Student: Which surface of the target, an HTH LytTR-type domain-containing protein from a Flavobacteriales bacterium, does this 89-residue minibinder cover?

Target: MMVLRAPLVLRTAHGPQLFDARTLLRFDAEDKYARATTTDGRRIVVLHPLSDLEERLCCGERIGDLLFARTHRSCIVALHHVSGMDKLRNLVFDEHPAAPLSKRAWQELADLLGSLRHRRP

Starting binder: SEMEEVIDLSVNMTKDQFGLSDEVANIVKRFLRFATRKLRKKYKGHKINNVRKEIKKFVEREGAKYPEFSPDIVLQMYPNIINILKFLQ

Predicted starting complex, target first:
Amino acid sequence: MMVLRAPLVLRTAHGPQLFDARTLLRFDAEDKYARATTTDGRRIVVLHPLSDLEERLCCGERIGDLLFARTHRSCIVALHHVSGMDKLRNLVFDEHPAAPLSKRAWQELADLLGSLRHRRP
Amino acid sequence: SEMEEVIDLSVNMTKDQFGLSDEVANIVKRFLRFATRKLRKKYKGHKINNVRKEIKKFVEREGAKYPEFSPDIVLQMYPNIINILKFLQ
């Protein structure tokens, strides 16, 4: 059985663009919209606020290999790409800058954060 | 139209993913258009995340009617249609 692709079409300055959601690392607020970062480091402005992206992506549970969560007022994170947490509770990726995790999100996302909460150094 | 543009993006992805011929890709396009139109009408006013199971059942049942679709192609039609419906919503 082939690995299923996770198509996600988002509006960009150049019209609708299809992304593979498996390659999306995070979305950060940028003015009234958001900037998507891919796992290979590309950064693309999408014409969606984080609240719209949250409704589209964040269902509160893992779907297949994917788990997106609103970790901060300014950030949605693909938790399946997170390798750990630092001592300030930032979410750590292997080769990318850490993402913020608000105190509220730490509390509300306890089940989704699961083993990451136990991997702190 | 936005619907046709998003369907075309999905068809191109699926064609590349499975190495589809132009003939089979056109059949995928017709299926995606059919399913999108039917499901948009049926679930008007619903949040797509609340009807995912119903959509999956529809896609599996209707996709199985296409001899050109391998089981893996049918499985891929579900996330394709969810994405199209959410974008158009």

Tutor: Mainly a patch of strands carrying the target's P7, V9, R11, P16 and L18, with the loop around L4 and R5 and the helical R56 nearby. It is largely nonpolar, with some arginines, and binder helices 1 and 4 lie against it. All structures and binding effects here are computed, not measured.

Student: What does E2I do, at the start of the binder's helix 1?

Tutor: Predicted binding is much weaker. E2 forms a salt bridge with target R11, which isoleucine cannot make, and the model cannot place the variant reliably. The starting design remains the parent, the best so far.

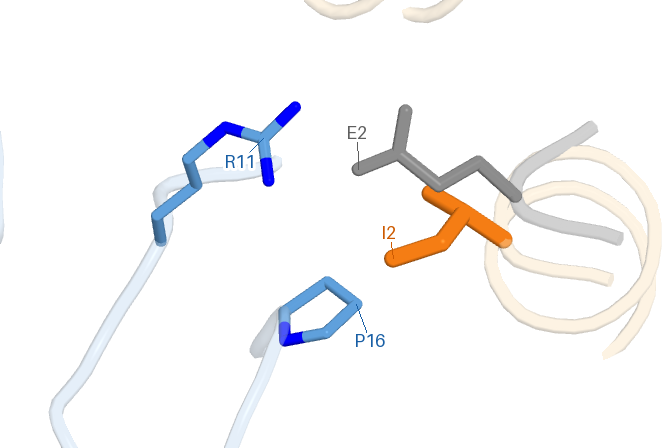
E2I near target R11 and P16, with the old side chain gray, the new one orange and target residues blue. Throughout, dashed lines are the polar contacts of just the one model drawn; the text follows the consensus of the predictions, so the two can differ.

Student: And M13F, further along that helix?

Tutor: It is more likely to bind, by the model, and becomes the parent. M13 rests against target R5, P7 and L18; phenylalanine keeps these and reaches D20, so a broad ring probably covers the patch better. Binder R52, Y78 and P79 also gain contacts with target E61 or I63.

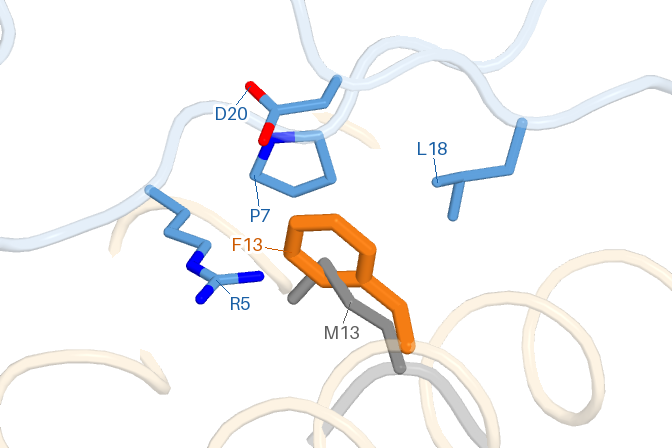
M13F with target R5, P7, L18 and D20.

Student: How does E2D+D72F+N83M fare?

Tutor: The predicted effect is strongly negative. The shorter D2 loses target R11. In helix 4, F72 gives up a hydrogen bond to the backbone of target M2 and only grazes L4, while M83 still touches target V9 but cannot hydrogen-bond to its backbone as N83 does. Any of these losses could contribute.

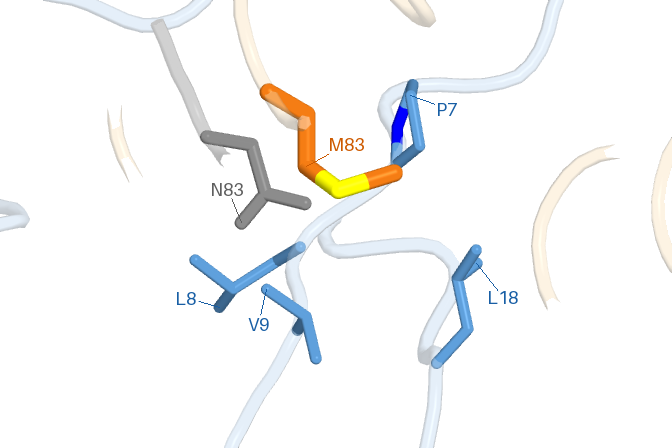
N83M with target P7, L8, V9 and L18.

Student: What about E2T alone?

Tutor: It is predicted to bind far more weakly. Threonine makes no lasting contact in place of the bridge to target R11, and binder R52 leaves target E61. Polarity alone apparently cannot replace a long acidic side chain.

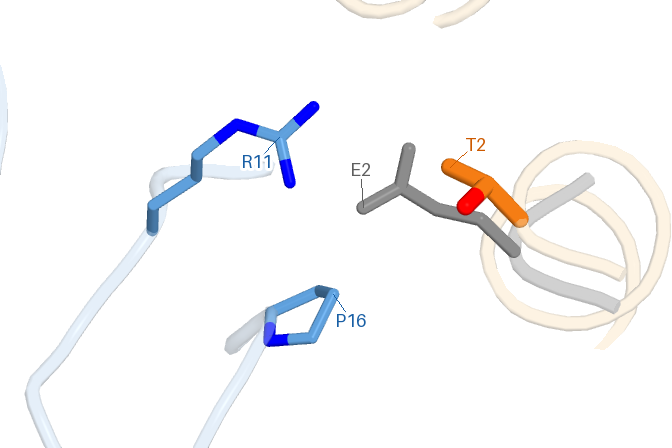
E2T with target R11 and P16.

Student: And E2D+F13L+R52K?

Tutor: By the model, binding is much less likely, with no trustworthy arrangement of the complex. The changes shorten the acid facing target R11, remove the ring beside L18, and alter the helix 3 arginine paired with target E61. Each preserves charge or nonpolar character, yet together they are not tolerated.

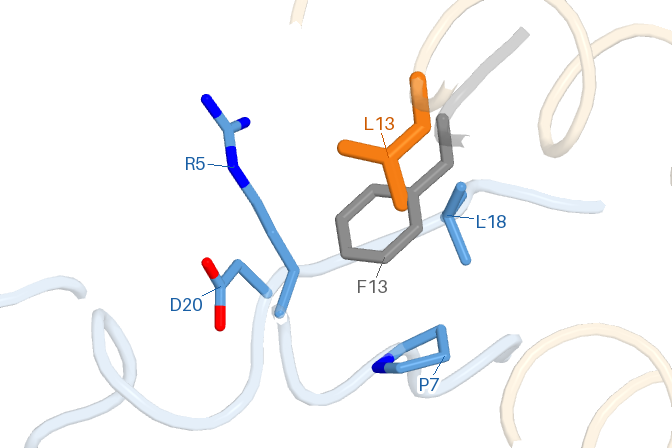
F13L with target R5, P7, L18 and D20.

Student: What happens with L9Y in helix 1?

Tutor: Predicted binding is far weaker. The binder's leucine lies against target P16, Q17 and L18. Tyrosine may be too bulky there, though the variant's placement is too uncertain to show that.

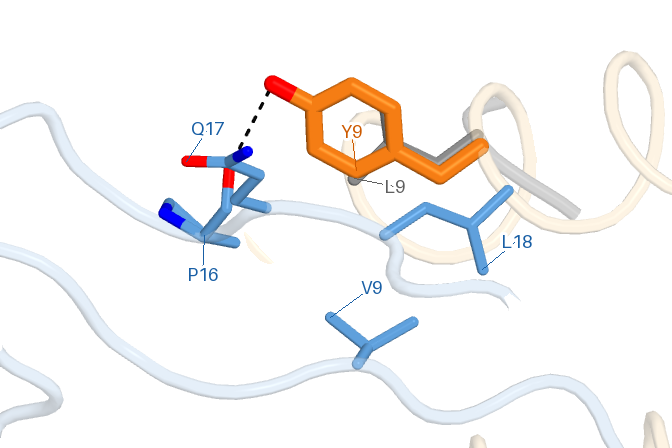
L9Y with target V9, P16, Q17 and L18.

Student: How about F13P+R52N+K86P?

Tutor: The predicted effect is large and negative, and no dependable binding geometry emerges. The changes remove F13's ring and R52's salt bridge with target E61, and replace K86, which hydrogen-bonds with target R56. Prolines may also distort helices 1 and 4.

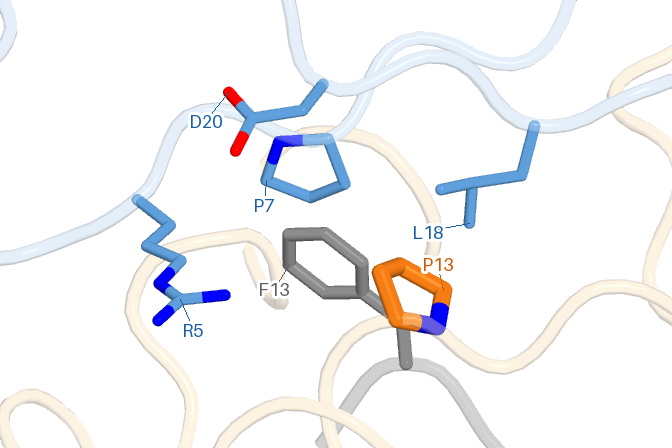
F13P, laid onto the parent's pose, with target R5, P7, L18 and D20.

Student: What does P79M do in helix 4?

Tutor: This variant is much less likely to bind, by the model. P79 touches target I63, whereas the methionine version finds no convincing position. The contacts do not explain why.

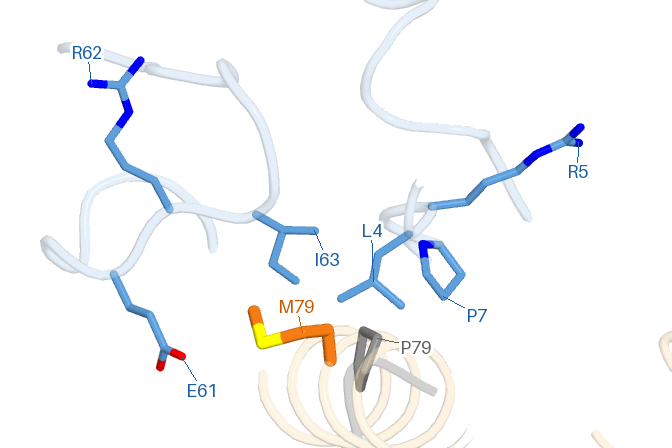
P79M, laid onto the parent's pose, with target L4, R5, P7, E61, R62 and I63.

Student: And F13M+Q17K+N83Q?

Tutor: The combination is predicted to bind much more weakly. Binder K17 adds a hydrogen bond to the backbone of target V3, but M13 loses target P7 and D20, and Q83 loses the bond to V9. Undoing the earlier gain at position 13 plausibly accounts for part of it.

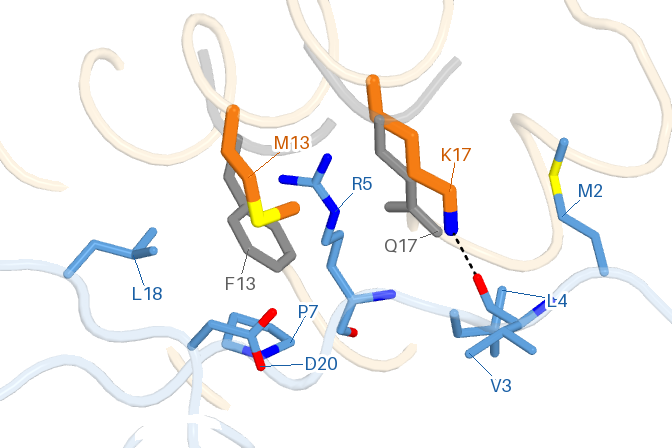
F13M and Q17K with target M2, V3, L4, R5, P7, L18 and D20.

Student: What about F87N, near the end of helix 4?

Tutor: Predicted binding is substantially weaker. F87 covers target V9, L10, R11 and P16; asparagine keeps only V9, hydrogen-bonding to its backbone. That bond seems a poor exchange for nonpolar coverage.

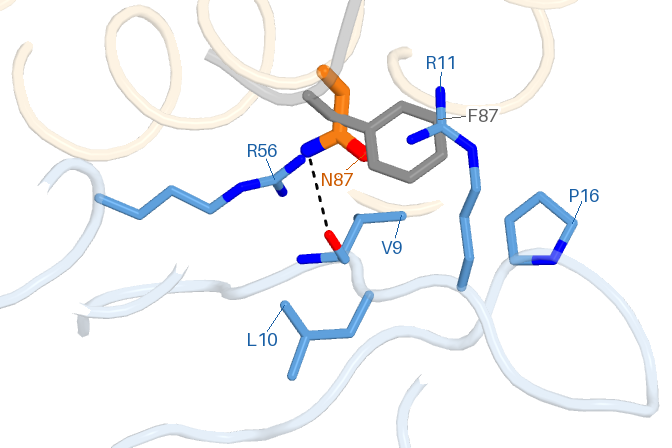
F87N with target V9, L10, R11, P16 and R56.

Student: And N80Q, in the same helix?

Tutor: The predicted effect is negative. Glutamine settles against target P7, which asparagine only brushes, but binder Q76 loses its side-on contact with target R5. A local gain may come at a neighbor's expense.

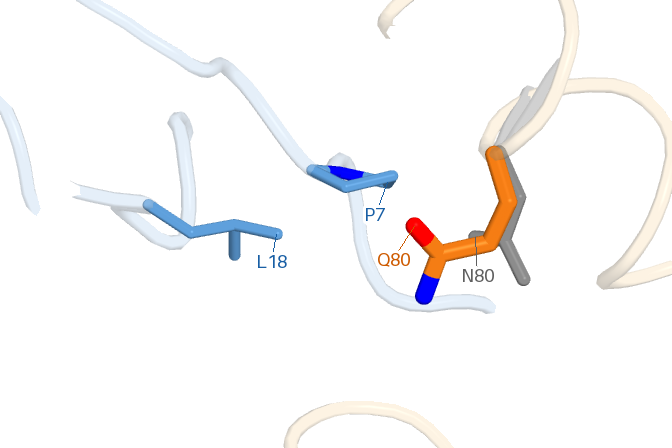
N80Q with target P7 and L18.

Student: How does E5Q+L9W+Q17N fare, all in helix 1?

Tutor: Binding is far less likely, by the model. Binder W9 adds target V9, but Q5 scarcely reaches P16, N17 moves from target R5 to M2, and F13 loses L18 and D20. The large ring may displace the helix, which would fit L9Y, although it is not tested alone.

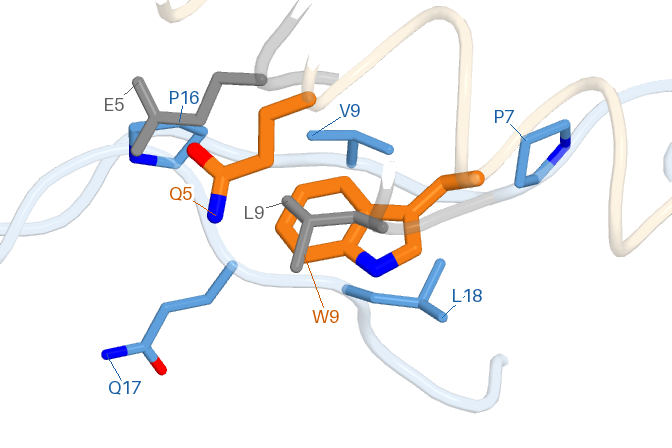
L9W and E5Q with target P7, V9, P16, Q17 and L18.

Student: What about Q17N+K86Q+F87L?

Tutor: Predicted binding is stronger, and this replaces the M13F design as parent. N17 adds a hydrogen bond to target R5. Q86 rests against target R56 without lysine's hydrogen bonds, but also without its like charge, and binder N83 now bonds to R56. L87 gives up target P16, keeps V9, L10 and R11, and bonds to R11 through its own backbone. No change can be credited separately.

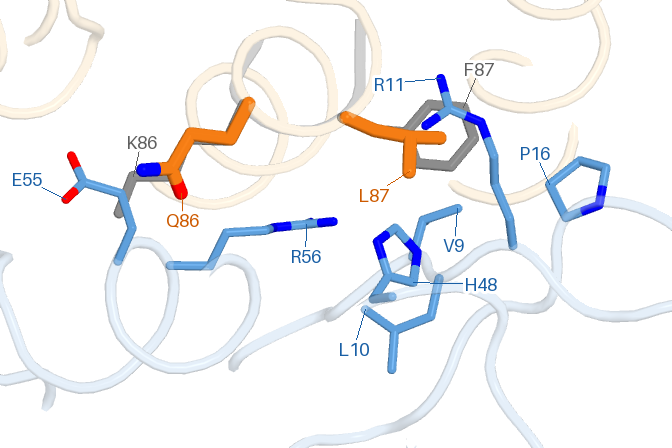
F87L and K86Q with target V9, L10, R11, P16, H48, E55 and R56.

Student: And N83Q by itself?

Tutor: It is predicted to bind more weakly. Glutamine retains target L8 and R56 but loses P7 and V9, including the backbone hydrogen bond, and binder N17 loses its bond to target R5. The longer amide seems to fit this parent less well.

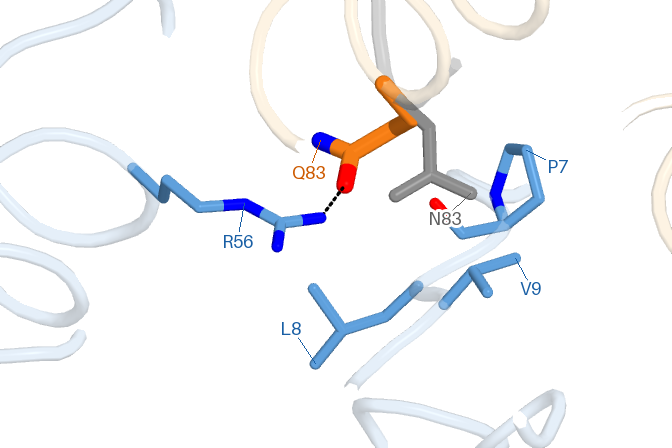
N83Q with target P7, L8, V9 and R56.

Student: What does R52M+P79I+Q86D do?

Tutor: The predicted effect is heavily negative. In the parent, R52 touches target G60, P79 skims the region around P7 and I63, and Q86 meets R56. An aspartate might seem suited to that arginine, but the variant has no reliable placement, leaving the cause unclear.

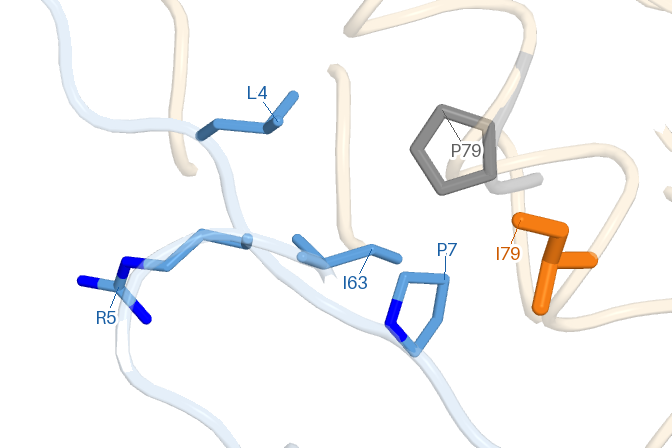
P79I, laid onto the parent's pose, with target L4, R5, P7 and I63.

Student: And D72L+P79E+N83Q?

Tutor: It is more likely to bind, by the model, and becomes the parent. L72 extends from target M2 to V3, a suitably nonpolar pair. E79 lies against target L4, P7 and I63, despite the like charge of E61 nearby. Q83 now keeps N83's contacts, including hydrogen bonds to target V9 and R56. Since N83Q alone is unfavorable, its companions probably change how it sits.

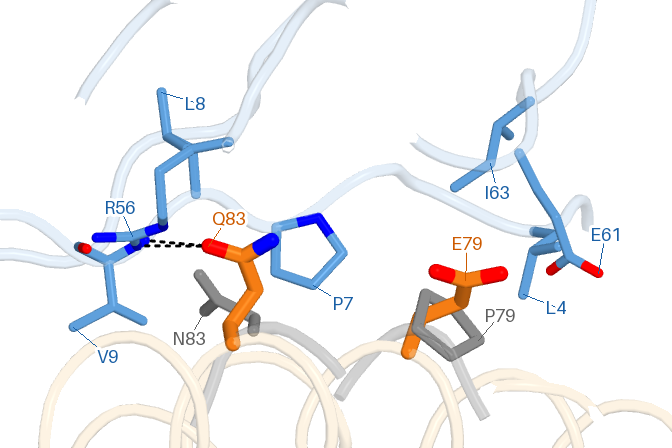
N83Q and P79E with target L4, P7, L8, V9, R56, E61 and I63.

Student: Which design is best overall?

Tutor: That last one, carrying M13F+Q17N+D72L+P79E+N83Q+K86Q+F87L. Its predicted binding is much stronger than the starting design's, and the model is confident in its interface.

Final binder: SEMEEVIDLSVNFTKDNFGLSDEVANIVKRFLRFATRKLRKKYKGHKINNVRKEIKKFVEREGAKYPEFSPLIVLQMYENIIQILQLLQ

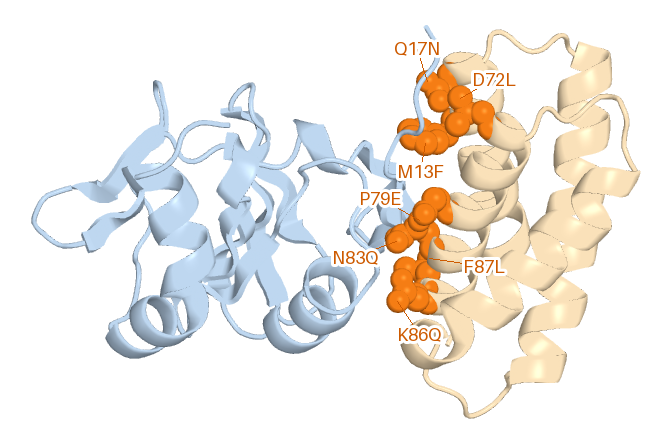
The final complex, with the target pale blue, the binder pale orange and side chains that differ from the start as orange spheres.

Student: So what does this target want from a binder?

Tutor: In helix 1, the predictions favor glutamate at position 2 to pair with target R11, leucine at 9 against target P16 and L18, and phenylalanine at 13 over target P7 and L18. In helix 4, they favor Q76 bonding to the backbone of target R5, an amide at 83 that reaches the backbone of target V9, and a nonpolar side chain at 87 over target V9 to R11. Binder N17, L72, E79 and Q86 are supported only in combinations.

They disfavor replacing E2, large rings at 9, asparagine at 87, glutamine at 80 and methionine at 79. Glutamine at 83 is favored only alongside L72 and E79, so each side chain has to be judged with its neighbors.